Interviewer: The target is a bacterial DUF2703 domain-containing protein: MKIRPKNNCCSGSSNFVDVGAFSIPSKKTLEIRWTRLVVDEKTCPRCGNTETELMKAYETLKQSLSSLKIEVVLKKSEISLEEFKRNPLVSNQIWINGKLLEDWLNLSAGKSPCCDVCGPNDCRTIEINGKSLEVIPAELIVKASLFALKDIL
The starting minibinder is: NDFLKEFYNIQKDAANKLEKSGYKFAGSLKEVLKEMEKGYKAAEKSYEKQKKKLSKKSEEKELLRLLKLLLEHFLYVMLGDPKGAKKVLKKLQ

The two are predicted to dock like this:
């Protein structure tokens, strides 16, 4: 099940930044898409912990960038156990403006043993400085998002 | 100029909110705000210099250019890219 923008007709995107009586052409959207395994309405603990970090990053970006007229959109997607078994590393991916978080940061993904929800499969990690992060911290999500904004200037 | 100052104040608010959220700058928040001020002051100086030479429509175009450069400078500072920030400062001057 994929989450799509639900109120496109009401949200209205401005081509301008309103700075008093003067408008600056700016139509900037930061789209964050997160995909995770869900089985019987549950996800594994590391994905649940990443969701907490993701929501923190999303609220931070929304609050910090709203005055700059940058729209921050969050989309959450689920994959089935069957999809997960075929490609376990799709679970817990974060995409920012269509590019993987680790690619924005010049990092790589790895894997580590996972939880009972995932069965015997390994689960996705982000590799940084010789460490394997099972939970994606909000700081990395914010940093990758700022790279994505700089790229679209 | 009121537009430049308002935009700079908005950028300071964004930097403060990022810091409160736990985002790690390359330096302290004080150092980040000092670097942002360099961009703002360069934009103000450039605008006042050009204002003396330009028609009203050309002034608005120059203001738009400076506001876009201020945004670019802000993002380089947030990302801890001093070479990028320095390049934008040269364009502002």
């Amino acid at each position: 099940m994929k989450i799509r923008p639900k109120n496109n007709c009401c949200s209205g995107s401005s081509n301008f930044v309103d700075v008093g009586a003067f408008s600056i052409p700016s139509k900037k959207t930061l789209e964050i898409r997160w995909t995770r395994l869900v089985v019987d309405e549950k996800t594994c603990p590391r994905c649940g912990n990443t969701e907490t970090e993701l929501m923190k990053a999303y609220e931070t970006l929304k609050q910090s960038l709203s005055s700059l007229k940058i729209e921050v959109v969050l989309k959450k997607s689920e994959i089935s156990l069957e999809e997960f078994k075929r490609n376990p590393l799709v679970s817990n991916q974060i995409w920012i403006n269509g590019k993987l978080l680790e690619d924005w940061l010049n990092l790589s993904a790895g894997k580590s043993p996972c939880c009972d929800v995932c069965g015997p499969n390994d689960c996705r990690t982000i590799e940084i400085n010789g460490k394997s992060l099972e939970v994606i911290p909000a700081e990395l999500i914010v940093k990758a998002s700022l790279f994505a904004l700089k790229d679209i200037l | 100029n009121d537009f430049l100052k308002e935009f700079y104040n908005i950028q300071k608010d964004a930097a403060n909110k990022l810091e409160k959220s736990g985002y790690k700058f390359a330096g302290s928040l004080k150092e980040v705000l000092k670097e942002m001020e360099k961009g703002y002051k360069a934009a103000e100086k450039s605008y006042e210099k050009q204002k003396k030479k330009l028609s009203k429509k050309s002034e608005e175009k120059e203001l738009l250019r400076l506001l876009k450069l201020l945004l670019e400078h802000f993002l380089y500072v947030m990302l801890g890219d001093p070479k990028g920030a320095k390049k934008v400062l040269k364009k502002l001057q």

Designer: All structures and outcomes here are computed predictions, with no measured affinities behind them.

Interviewer: What does L79Q, in the binder's third helix, do?

Designer: It is predicted to weaken binding greatly. In the starting design, L79 rests against the target's L146, F147 and K150, whereas the mutant cannot be placed reliably on the target. A polar amide probably suits this largely hydrophobic patch poorly. The starting design remains the baseline.

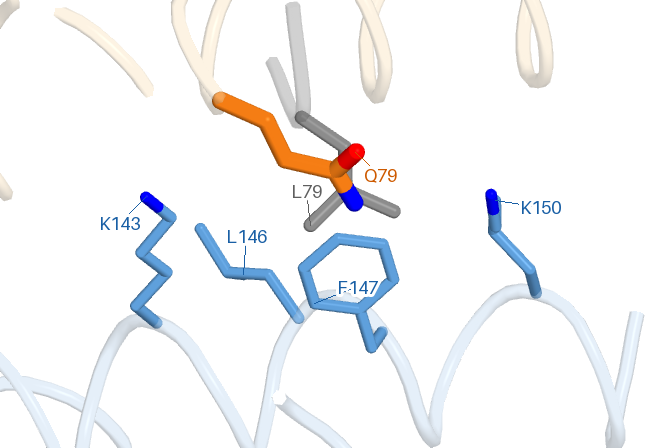
L79Q beside target K143, L146, F147 and K150, with the old side chain in gray, the new one in orange and target residues in blue. Dashes in these pictures mark polar contacts in a single prediction; some don't hold up in repeat predictions, and the text doesn't count them.

Interviewer: How about E6K, a charge reversal in helix 1?

Designer: Predicted binding is essentially unchanged. E6 has no consistent partner on the target, and the lysine only grazes the target's V17 and D18. Opposite charges can attract, but this encounter seems too marginal to matter, and E6 stays.

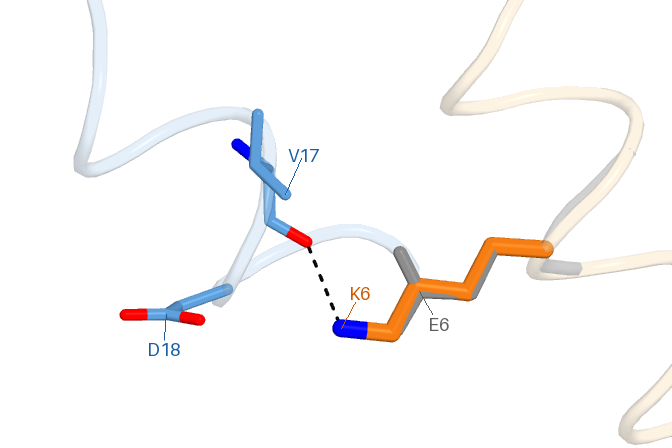
E6K near target V17 and D18, with the old binder overlaid on the new pose.

Interviewer: And S21Q, farther along that helix?

Designer: Predicted binding is weaker. The small serine sits against the target's T60, and with glutamine the binder's placement becomes uncertain. The longer side chain may not fit there, though without a dependable structure that is only an inference. The baseline keeps serine.

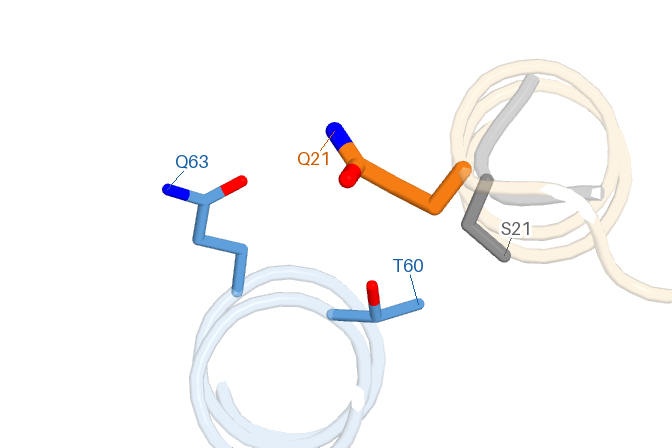
S21Q with target T60 and Q63.

Interviewer: What happens with L18N, also in helix 1?

Designer: That substitution is predicted to weaken binding sharply. L18 lies against S64 on a target helix, while the mutant yields no trustworthy arrangement of the complex. Asparagine is shorter, more polar and less inclined to form a helix, so it may disturb both the packing and the helix itself. Leucine is retained.

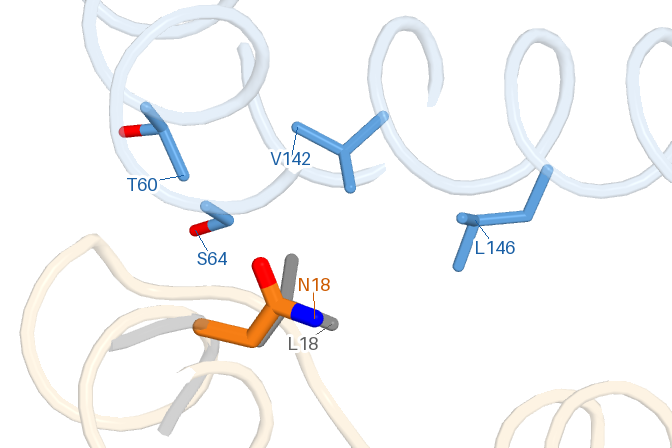
L18N overlaid on the earlier design's pose, with target T60, S64, V142 and L146.

Interviewer: How does L64E, in helix 3, fare?

Designer: It is predicted to strengthen binding, and this mutant becomes the baseline. Leucine and glutamate both touch F22 in a target loop, so the contacts don't explain the gain. Possibly the position is partly exposed, letting glutamate lean its carbon chain on the ring while its charge stays in water.

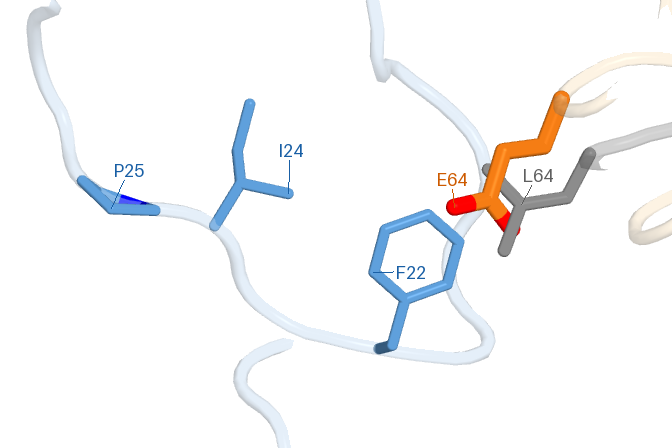
L64E beside target F22, I24 and P25.

Interviewer: With E64 in place, what comes of L75V in the same helix?

Designer: Predicted binding stays about level. Valine reaches the same target residues as leucine: L149, K150 and L153. This patch appears to tolerate a smaller hydrophobic side chain, but the substitution offers no clear advantage and is not carried forward.

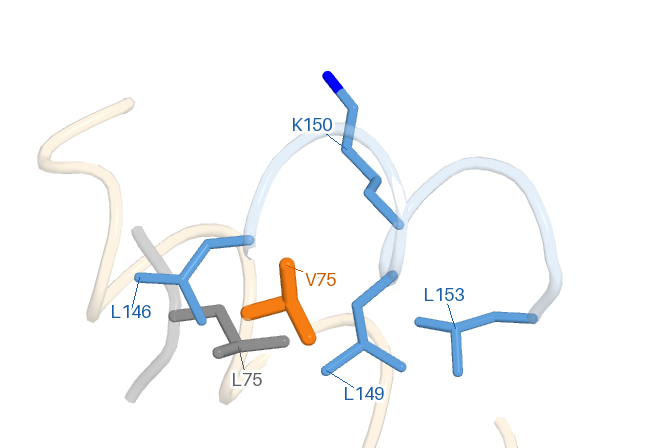
L75V among target L146, L149, K150 and L153.

Interviewer: What about Y23F, in the loop after helix 1?

Designer: Predicted binding is weaker than the baseline's. Tyrosine meets the target's E139, V142, K143 and L146. Phenylalanine keeps the others but loses E139, and a new contact between binder F7 and target I24 doesn't make up the difference. Since only the hydroxyl is removed, it probably helps the side chain reach the polar edge of this site. Y23 stays.

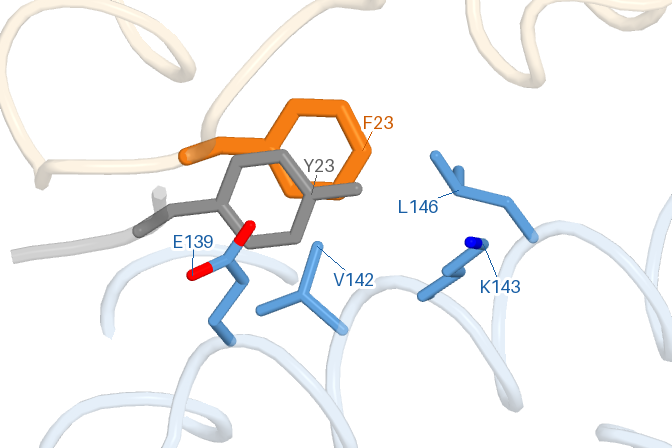
Y23F with target E139, V142, K143 and L146.

Interviewer: What is the effect of R65K in helix 3?

Designer: It leaves predicted binding much as it was. Both side chains are positively charged, and neither makes lasting contact with the target. Binder F7 again picks up target I24, with no evident benefit, so the baseline keeps arginine.

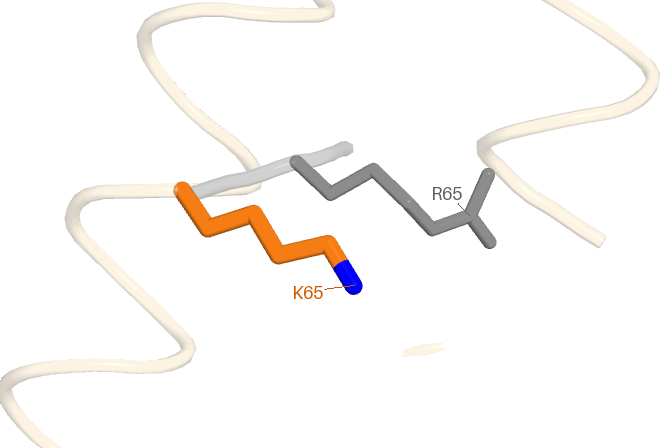
R65K, with no target residue near enough to be drawn.

Interviewer: Back at binder position 64, what does E64W do?

Designer: Predicted binding is far weaker. Tryptophan keeps glutamate's contact with target F22 and adds I24, but the binder shifts on the target. Accommodating the bulky ring may compromise the fit elsewhere, so touching more residues need not help. Glutamate stays, favored over both hydrophobic side chains seen here.

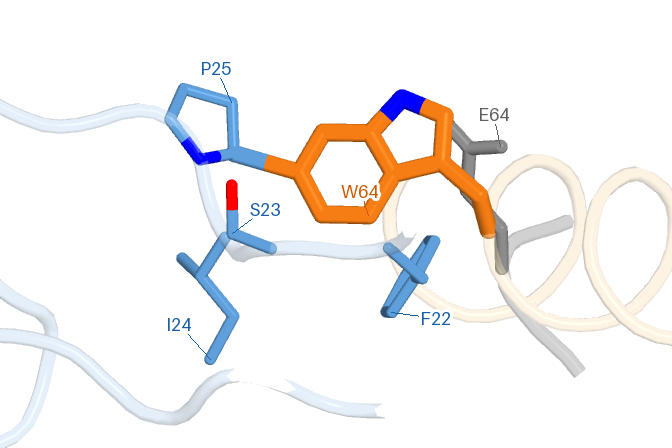
E64W beside target F22, S23, I24 and P25.

Interviewer: And I10E, in helix 1?

Designer: This substitution is predicted to strengthen binding. Isoleucine lies against S67 and L68 in a target loop. Glutamate keeps S67, gives up L68 and forms a salt bridge with the target's K69, while binder F74 now reaches L68. A polar side chain may suit this partly polar loop better, with the charge pair perhaps contributing. The baseline is now I10E/L64E.

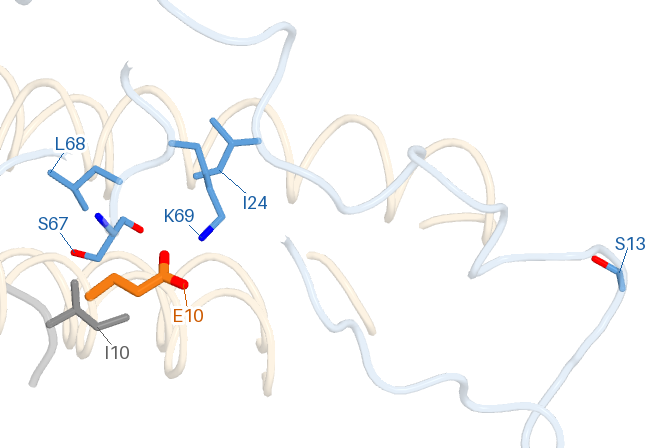
I10E with nearby target residues including S67, L68 and K69.

Interviewer: How does L79W, in helix 3, compare with that baseline?

Designer: There is little change in predicted binding. Where leucine touches the target's L146, F147 and K150, tryptophan touches L105 and F147, and the binder settles differently. Binder K17 and S21 gain hydrogen bonds to target S67 and T60, respectively. Meanwhile, binder E10, E72 and Y76 lose their respective contacts with target S67, L153 and K150. The gains and losses seem to cancel, and L79 is kept.

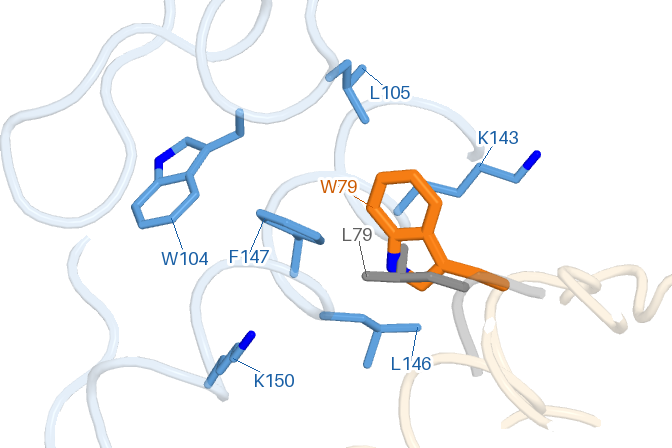
L79W with target residues including L105, L146, F147 and K150.

Interviewer: What happens when binder position 10 changes again, with E10H?

Designer: Predicted binding is stronger, and H10 joins E64 in the baseline. Histidine still touches target S67, but the salt bridge to K69 disappears, as does binder D13's hydrogen bond to S67. In exchange, binder Q11 meets target L68, and binder K24 gains a backbone hydrogen bond to target E139. The salt bridge is evidently dispensable. Both polar residues outdo isoleucine, and histidine's further advantage may come from these adjustments across the interface.

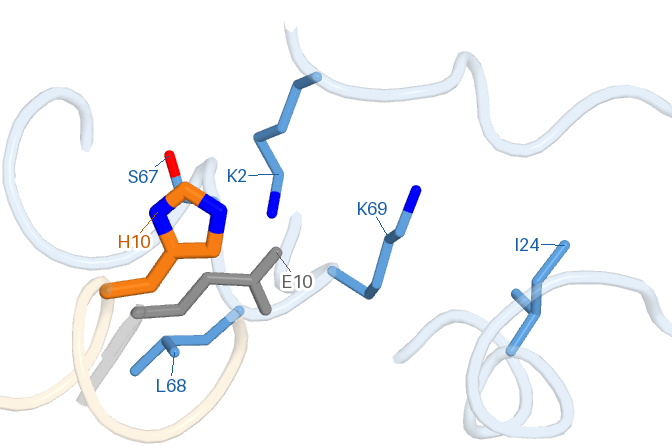
E10H with target residues including S67, L68 and K69.

Interviewer: What does Y23V do in the binder's loop?

Designer: It is predicted to weaken binding severely. Tyrosine spans the target's E139, V142, K143 and L146, whereas valine reaches only V142. The neighboring binder K24 also loses its backbone hydrogen bond to E139. Valine is probably too short to cover this stretch of target helix, and the baseline is unchanged.

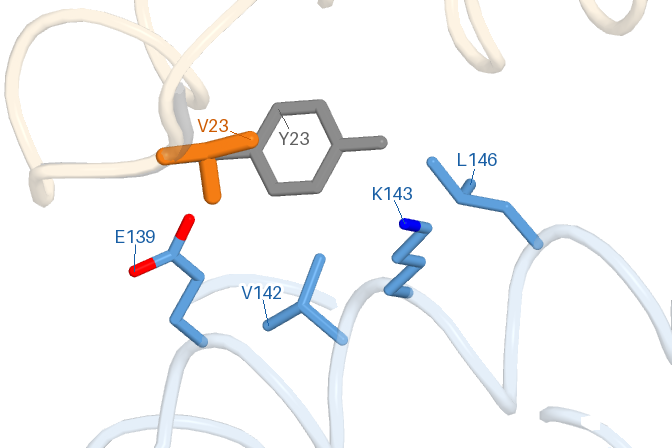
Y23V beside target E139, V142, K143 and L146.

Interviewer: And Y23F, now that the binder carries H10?

Designer: Once more, predicted binding is weaker. The ring still lies against the target's V142, K143 and L146, but tyrosine's contact with E139 is missing. The same result in two backgrounds supports a role for the hydroxyl, and a smaller penalty than valine's suggests that the ring does much of the work. Tyrosine remains.

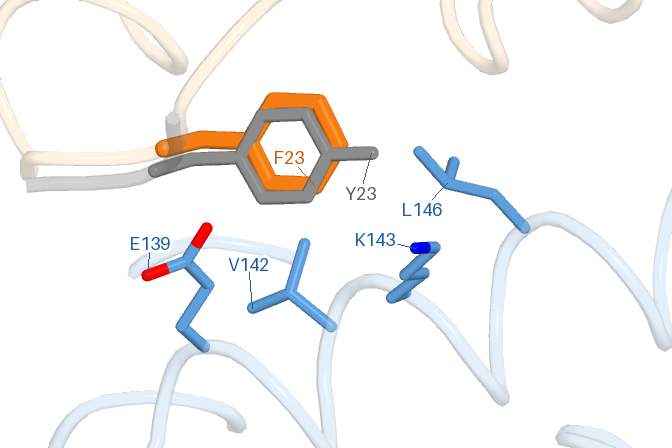
Y23F in the H10 binder, with target E139, V142, K143 and L146.

Interviewer: How about Y23I at the same position?

Designer: Predicted binding is much weaker, so it is not adopted. Isoleucine keeps the target's E139 and V142 but loses K143 and L146. Binder K24 also loses both its packing and its backbone hydrogen bond with E139. Reaching E139 from position 23 is apparently not enough: like valine, this branched side chain seems unable to replace a broad, flat ring.

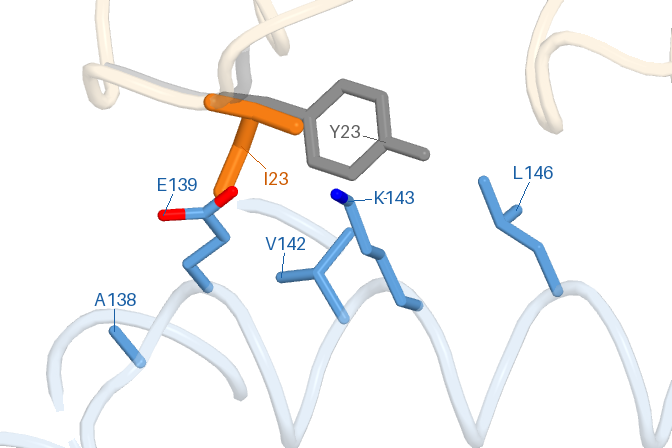
Y23I with target A138, E139, V142, K143 and L146.

Interviewer: Which design is best overall?

Designer: The I10H/L64E mutant, whose predicted binding is far stronger than the starting design's and whose interface is modelled with confidence. Its sequence is: NDFLKEFYNHQKDAANKLEKSGYKFAGSLKEVLKEMEKGYKAAEKSYEKQKKKLSKKSEEKELERLLKLLLEHFLYVMLGDPKGAKKVLKKLQ

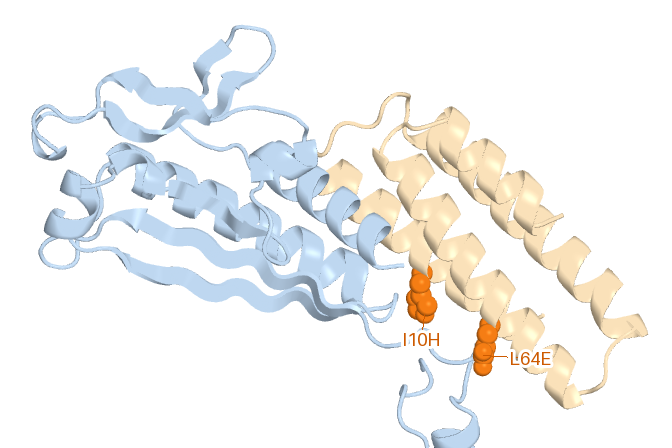
The whole final complex, with the target in pale blue, the binder in pale orange and the I10H/L64E side chains as orange spheres.

Interviewer: So what does this target want from a binder?

Designer: The predictions favor tyrosine at binder position 23, covering the target's E139, V142, K143 and L146, beside a K24 that makes a backbone hydrogen bond to E139. In helix 3, they favor hydrophobic side chains facing the target's L146, F147, L149, K150 and L153. Leucine serves at binder positions 75 and 79, with valine tolerated at 75 and tryptophan at 79.

In helix 1, they favor L18 against target S64 and the small S21 against target T60. Two binder positions facing target loops do better with polar side chains: position 10, near S67, prefers histidine and then glutamate, and position 64, near F22, prefers glutamate, although it makes no steady contact in the final model. The substitutions at binder positions 6 and 65 make little difference.

The predictions argue against putting polar amides in place of binder L18 or L79, lengthening S21 to glutamine, placing tryptophan at 64, and removing Y23's hydroxyl or, more damaging still, its ring.